Mutating a minibinder against a Bacillus subtilis DNA repair methyltransferase

A phenylalanine near the start of a helix is the landmark of this site on the constitutive methylated-DNA--protein-cysteine methyltransferase of Bacillus subtilis. Around it lie a threonine, a proline, a loop and an arginine-bearing helix. All structures and outcomes here are computed predictions, not laboratory measurements.

Target sequence: MNYYTTAETPLGELIIAEEEDRITRLFLSQEDWVDWKETVQNTEHKETPNLAEAKQQLQEYFAGERKTFSLPLSQKGTPFQQKVWQALERIPYGESRSYADIAAAVGSPKAVRAVGQANKRNDLPIFVPCHRVIGKNSALTGYAGSKTEIKAFLLNIERISYKEK

Starting minibinder, 94 residues: QFYDKFAEYFGKAKDPEDVQAMMAYAAMFVNQNPEYKEMLEKPQSDEEIDEFIDKMLPNASDEMREKVKEMIKKNGGKLTSDMLVEIGNAVFDQ

Structure prediction before any mutation:
């Protein structure tokens, strides 16, 4: 059973999902939510205690009142992807890393492209701070359209420097 | 034989992105395990290369198999951690 709730934010209405008492997804767009909802059998709009806490922490983040998250997160992925997401969680608020920095941190320093794909596949953006990884020239590479605008917005909240294209 | 045991550490991957991730993880494993690093950095025979591809890339097309063989041979027959990453990238790019 997948439970979900919505959160009003400066990015619009976001959707937070829970499975097995863990926060498993944060959807930044309705299109991604609708597409995912069609791939799973059961969803229910229900603000569980974990979803209520996730919503509150997310709103505190956008209000500038929270710099770290304390939530029961879980996402499925390969062992390498799990290593990458764990390394993302260690990037402090207001700091950035290159993709090469993350590749070195996980012990596969040449695997920069694989890190990029793992970063992109992150189902828990903001909670797992994939936006804090930027290109070597500080560019927003690998992002397009509204995703680029969302990453830029998050970086600006945290006062992280980057280059616009 | 050797590649049977090696492949058991990494699971099975079918789609190109998961193969790329698996090969990056294999490179990390090799970097952390000197016995495996030493064995893989010896020039591999044609039969050993075929076994590697059979176990690690079971869904590779005939074209991809030949490309990977060529990549390994250009690397002196060695399956270095860097070569493992490059193989994963090549599979992703197909």

The binder's helix 2 lies across that phenylalanine, Phe80, and reaches the target loop at Gly107 and Ser108. Its helix 6 meets target Lys110, Ala111, Arg113 and Gln117. Each trial mutates the best binder so far, called the reference, and is judged against it.

1. Y25F and D82W alter a tyrosine resting on target Pro79 and Phe80 and an aspartate lying against target Lys110. The pair is predicted to impair binding severely. Both new rings keep the old partners, and other contacts appear, so the contacts do not explain the loss.

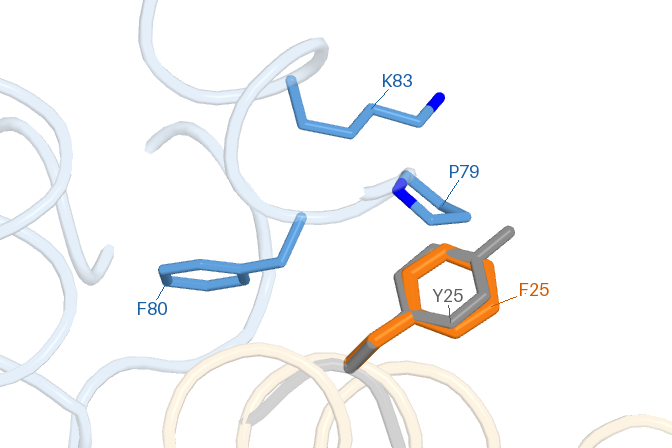
Y25F beside target Pro79, Phe80 and Lys83, with the old side chain gray, the new one orange and target residues blue. Throughout, dashed lines are the polar contacts of just the one model drawn; the discussion ignores those that don't recur across predictions.

2. N31Q lengthens an asparagine that hydrogen-bonds to the backbone of target Gly107, and N89E replaces one touching target Arg113. The variant underperforms badly in silico. It cannot be placed reliably on the target, so the cause is unclear, but offering an acid to a nearby arginine is evidently no guarantee of a gain.

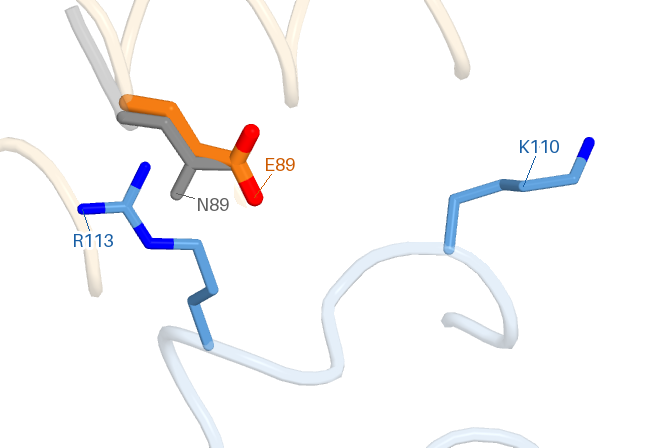
N89E with target Lys110 and Arg113.

3. D18N neutralizes the salt-bridge partner of target Arg121. A24M enlarges an alanine that sits on target Phe80 and makes a backbone hydrogen bond to target Ser108. Together they are predicted to destabilize the complex greatly. No dependable binding mode emerges, perhaps because methionine needs more room than this spot allows.

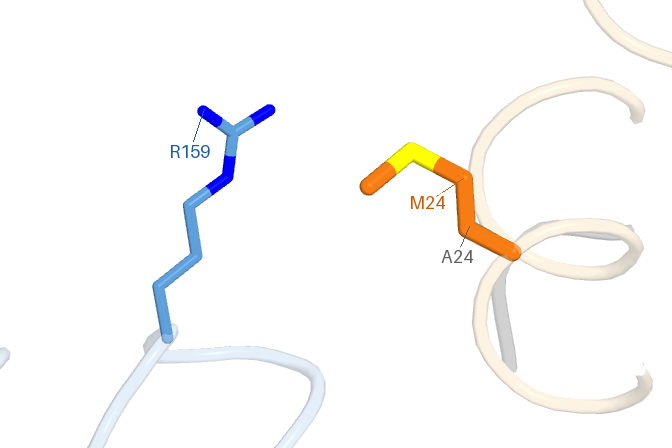
A24M with target Arg159, the old binder laid onto the new pose.

4. Y9G and F10Y change neighboring loop residues, neither in steady contact with the target. This design outperforms the reference in silico, and both mutations are carried forward. Binder Tyr10 now lies against target Thr78 and Pro79. Glycine may give the loop the freedom to bring that ring in, though the two effects are not separated.

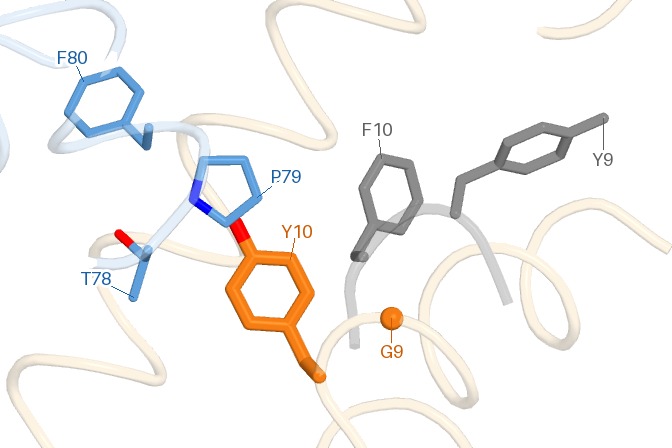
F10Y and Y9G with target Thr78, Pro79 and Phe80, the old binder laid onto the new pose.

5. D18Y replaces the aspartate paired with target Arg121, while Q32S shortens a glutamine that grazes target Val106 and Gly107. The mutations are predicted to impair binding. The new tyrosine settles on target Thr78, and binder Tyr10 loses its hold on target Thr78 and Pro79, suggesting that the rings compete for one surface. The serine makes no lasting contact.

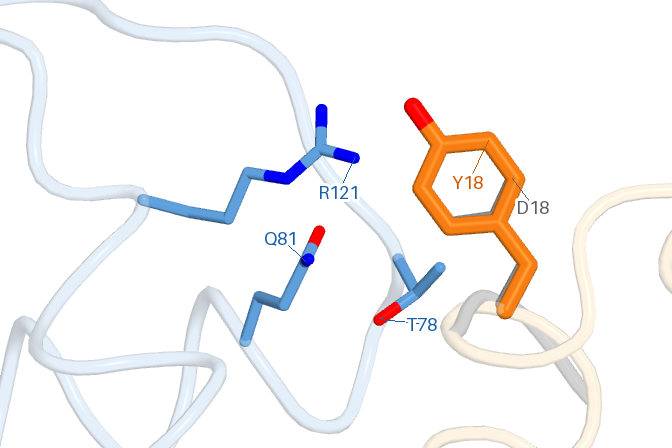
D18Y with target Thr78, Gln81 and Arg121.

6. D18K reverses the charge facing target Arg121, and A21D replaces an alanine resting on target Thr78 and Phe80. The combination is predicted to stabilize the complex greatly and becomes the reference. Binder Asp21 keeps the alanine's contacts and adds a hydrogen bond to target Thr78, while binder Lys18 gives up the salt bridge. A carboxylate suits a threonine hydroxyl and the partial positive charge at the start of a helix, which may explain the gain, although neither mutation is tested alone.

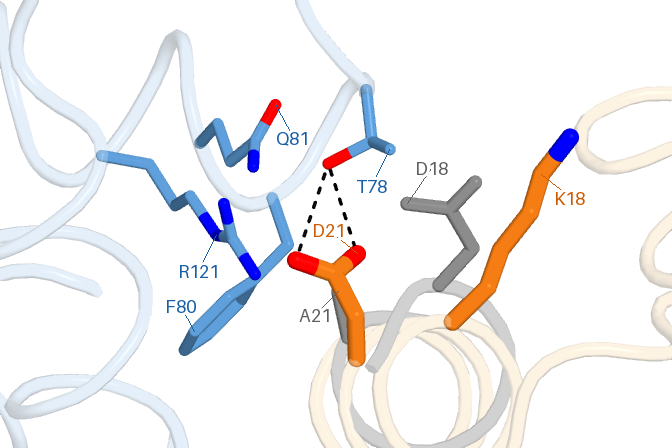
A21D and D18K with target Thr78, Phe80, Gln81 and Arg121.

7. Y10Q removes the ring that covers target Thr78 and Pro79 and now also hydrogen-bonds to the backbone of target Phe80. A24Y, D82E and N89Q enlarge the residues against target Phe80, Lys110 and Arg113, respectively. In silico, the result underperforms by a wide margin. Its placement is uncertain, and both the lost loop ring and crowding at binder position 24 are plausible causes.

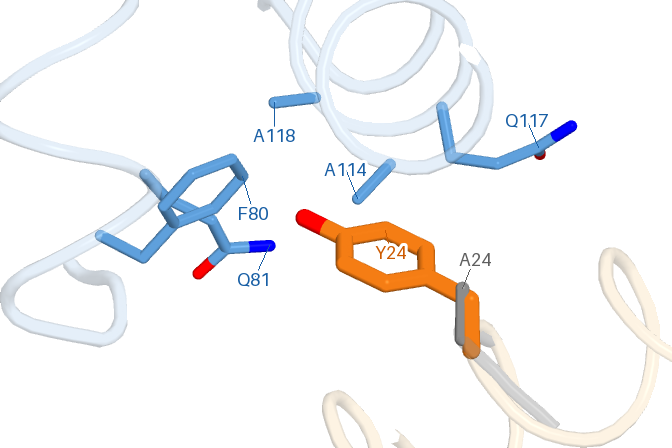
A24Y with target Phe80, Gln81, Ala114, Gln117 and Ala118, the old binder laid onto the new pose.

8. Q20V and M28V put valines in helix 2, where glutamine touches target Ala114 and methionine spans target Lys83, Val106 and Gly107. They are predicted to destabilize the complex. Both valines still reach the target, but binder Tyr10 and Ala24 lose their hydrogen bonds to it. Short, beta-branched side chains are poor helix formers and may change how this helix sits.

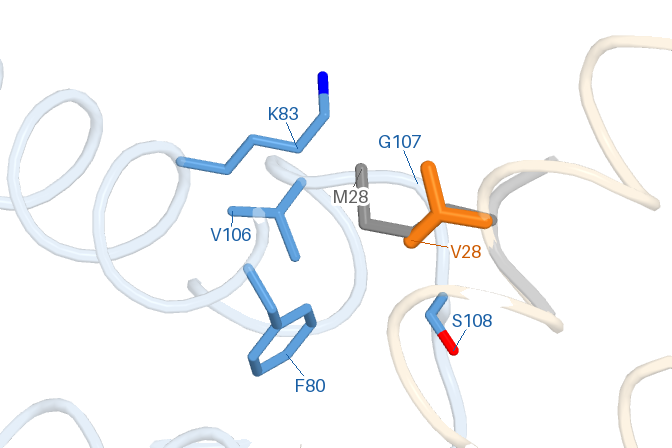
M28V with target Phe80, Lys83, Val106, Gly107 and Ser108.

9. M28Y replaces the same methionine, N31E changes the asparagine bonded to target Gly107, and G9L and M56A alter residues without steady target contact. Predicted binding is about the same, so the reference stays. Binder Tyr28 still covers target Lys83 and Gly107, while the hydrogen bonds from binder positions 10 and 31 disappear. Those bonds may be dispensable, or offset by a new contact between binder Tyr25 and target Lys83.

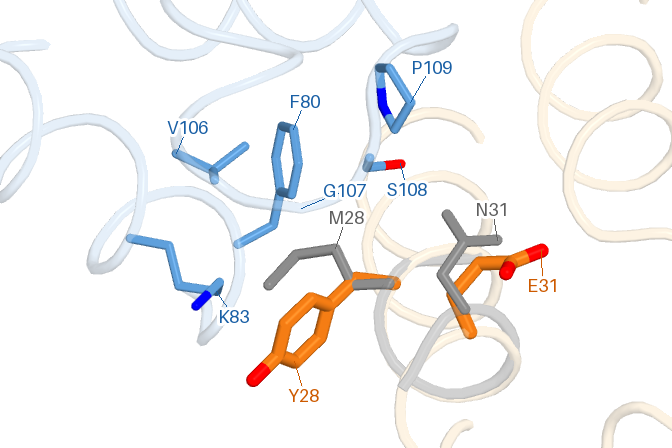
M28Y and N31E with target Phe80, Lys83 and Val106 through Pro109.

10. Q20M replaces the glutamine on target Ala114, and E66K reverses a charge in helix 5, off the interface. The pair is predicted to improve binding slightly, and both are kept. Binder Met20 spreads over target Arg113, Ala114 and Gln117, while binder Asn89 eases away from that arginine. A flexible nonpolar chain can lie along the carbon stems of long polar residues, a likely but unisolated source of the gain.

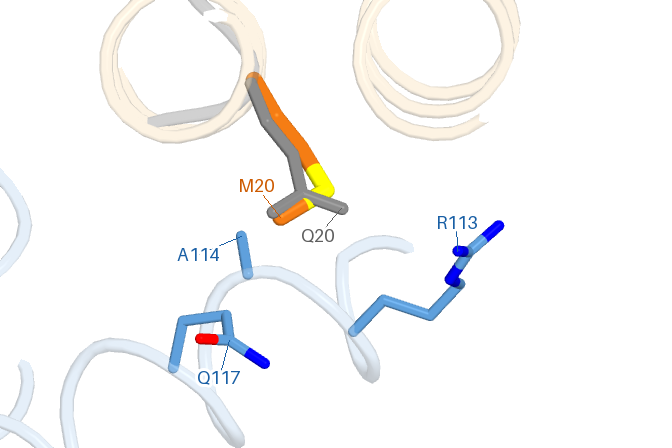
Q20M with target Arg113, Ala114 and Gln117.

11. F29L, E48Q and M83V change residues with no regular target partner, and N89D changes one that only brushes target Arg113. The design narrowly outperforms the reference in silico and replaces it. Binder Asp89 remains at the edge of contact. Its charge may suit this basic patch, but no new contact accounts for the gain.

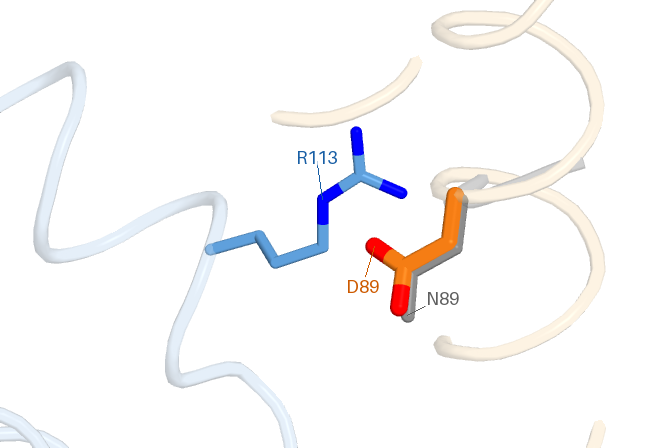
N89D with target Arg113.

12. A24M again enlarges the alanine on target Phe80, now with A27N at an alanine skimming target Gly107 and Ser108. The mutations are predicted to impair binding sharply. Binder Met24 reaches target Ala111 and Ala114 as well, and binder Asn27 hydrogen-bonds to target Ser108, but binder Tyr10, Glu17 and Met20 all give up interactions. Added bulk probably shifts the helix, so new contacts come at the expense of established ones.

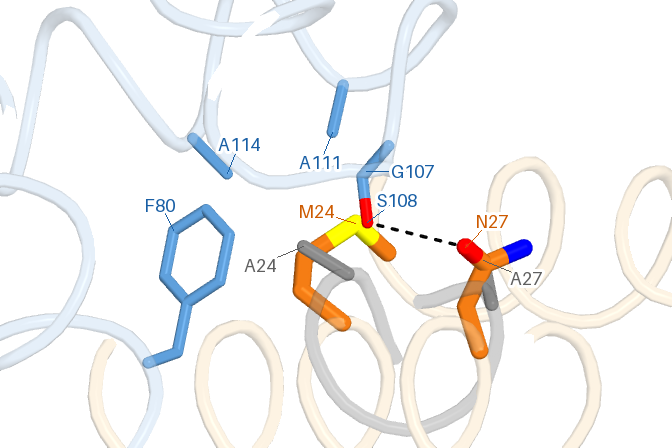
A24M and A27N with target Phe80, Gly107, Ser108, Ala111 and Ala114.

13. E17D shortens a glutamate that touches target Gln117 and by now forms a salt bridge with target Arg121. A27S adds a hydroxyl near target Gly107 and Ser108. The variant ties with the reference in silico and is set aside. The aspartate keeps both interactions, suggesting that either acid serves, and the serine hydrogen-bonds to target Ser108 without evident benefit.

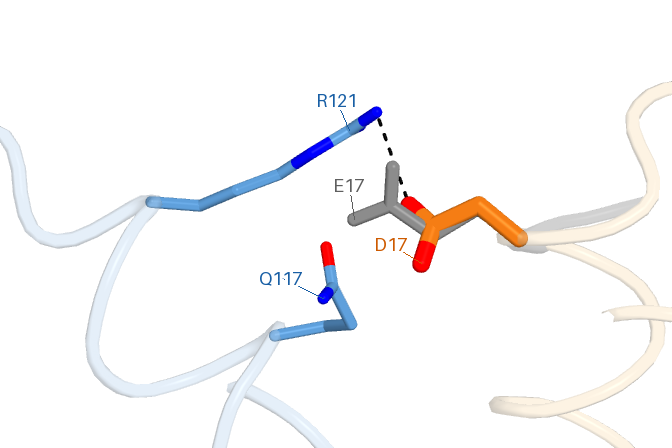
E17D with target Gln117 and Arg121.

14. A13P puts proline at a loop position clear of the target, and D89N restores the asparagine at the fringe of target Arg113. Predicted stability hardly moves, and neither is kept. The contacts are also unchanged, which suggests that the charge at binder position 89 matters little.

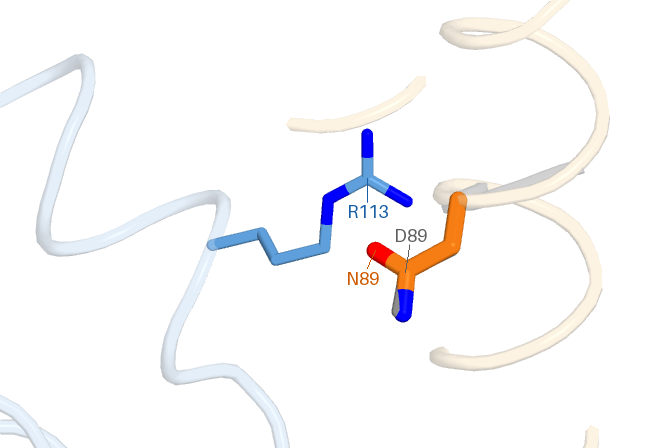
D89N with target Arg113.

15. E17Q neutralizes the partner of target Arg121, and F92Y adds a hydroxyl to the ring on target Gln117. A27N and D89W enlarge residues lightly touching target Ser108 and Arg113, respectively. The set is predicted to destabilize the complex severely. With no trustworthy pose, the effect of the lost charge cannot be told from that of the added bulk.

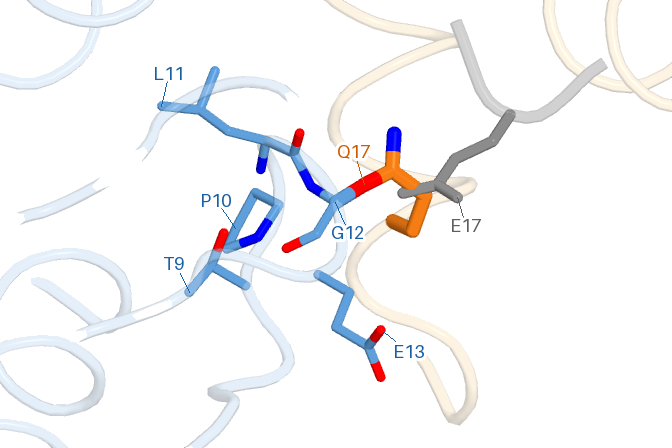
E17Q with target Thr9 through Glu13, the old binder laid onto the new pose.

16. E17Q again removes the charge facing target Arg121, joined by A24S over target Phe80, V85D at the valine on target Lys110 and Ala111, and D89E near target Arg113. This variant underperforms heavily in silico. It finds no convincing position on the target. Polar groups at two nonpolar contacts may cost too much to strip of water, though any of the mutations could contribute.

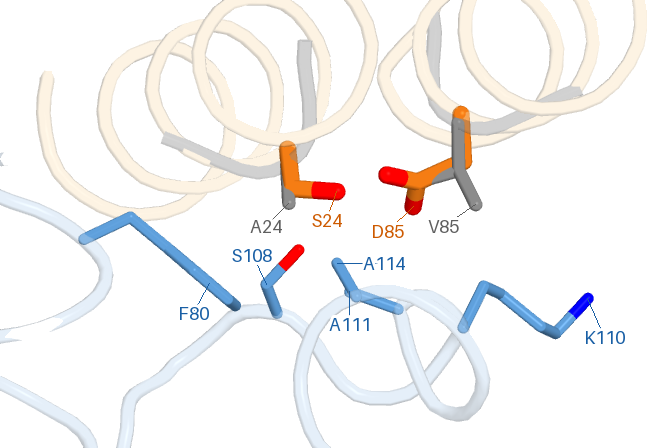
A24S and V85D with target Phe80, Ser108, Lys110, Ala111 and Ala114.

17. G9Y replaces a glycine that grazes target Pro79, and Y10F takes the hydroxyl from the tyrosine engaging target Thr78, Pro79 and Phe80. F6Y lies off the interface, and Q32E is just within reach of target Val106. No real change in binding is predicted, and the reference stands. Binder Phe10 leaves the target while binder Tyr9 takes over its packing, so a ring from either position may suffice. The contacts do not reveal why the same pair makes no steady contact in the starting design.

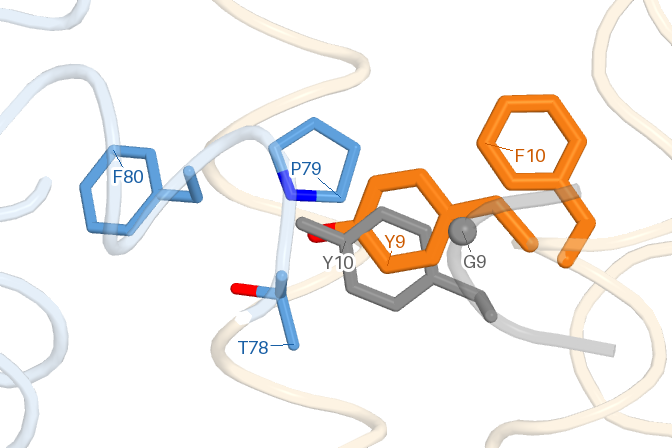
G9Y and Y10F with target Thr78, Pro79 and Phe80.

18. G9Y returns near target Pro79, with A24N over target Phe80, F92T at the ring on target Gln117, and D93E at the aspartate salt-bridged to target Arg113. These mutations are predicted to impair binding greatly. Binder Asn24 extends to target Ala111 and Ala114, while binder Tyr10 and Glu17 lose contacts, echoing trial 12 and again suggesting crowding. Binder Thr92 hydrogen-bonds to target Arg113, but the salt bridge there is gone, which may also count.

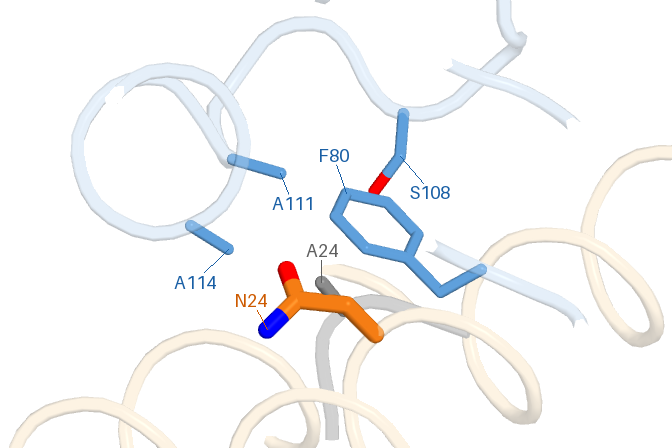
A24N with target Phe80, Ser108, Ala111 and Ala114.

The best design is the reference from trial 11, carrying Y9G, F10Y, D18K, Q20M, A21D, F29L, E48Q, E66K, M83V and N89D. It far outperforms the start in silico, and its interface is predicted with confidence.

Final sequence: QFYDKFAEGYGKAKDPEKVMDMMAYAAMLVNQNPEYKEMLEKPQSDEQIDEFIDKMLPNASDEMRKKVKEMIKKNGGKLTSDVLVEIGDAVFDQ

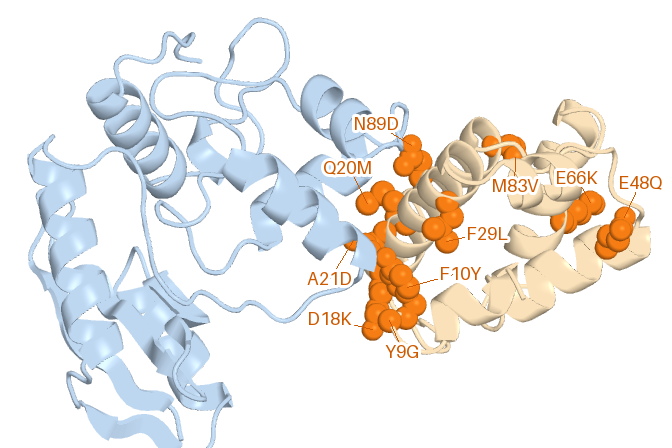
The final complex, with the target pale blue, the binder pale orange and side chains that differ from the start as orange spheres.

The predictions favor a binder that fits closely around target Thr78, Pro79 and Phe80. On the binder, that means an aspartate at 21 to hydrogen-bond with the threonine, a loop tyrosine at 10 or possibly 9, Tyr25 on the proline and phenylalanine, and a small alanine at 24. Long, largely nonpolar side chains suit the flanks, with binder Met20 across target Arg113, Ala114 and Gln117, and methionine or perhaps tyrosine at 28 against target Lys83 and Gly107.

Along the basic edge of the site, the favored designs keep an acid at binder position 17 for target Arg121 and aspartates at 82 and 93 for target Lys110 and Arg113, with binder Val85 and Phe92 supplying nonpolar contact. The predictions argue most consistently against replacing binder Ala24, since every such variant fares far worse, though always alongside other mutations. With the same caveat, they discourage valines at 20 and 28, tyrosine at 18, a charge at 85, and side chains longer than asparagine or aspartate at 89.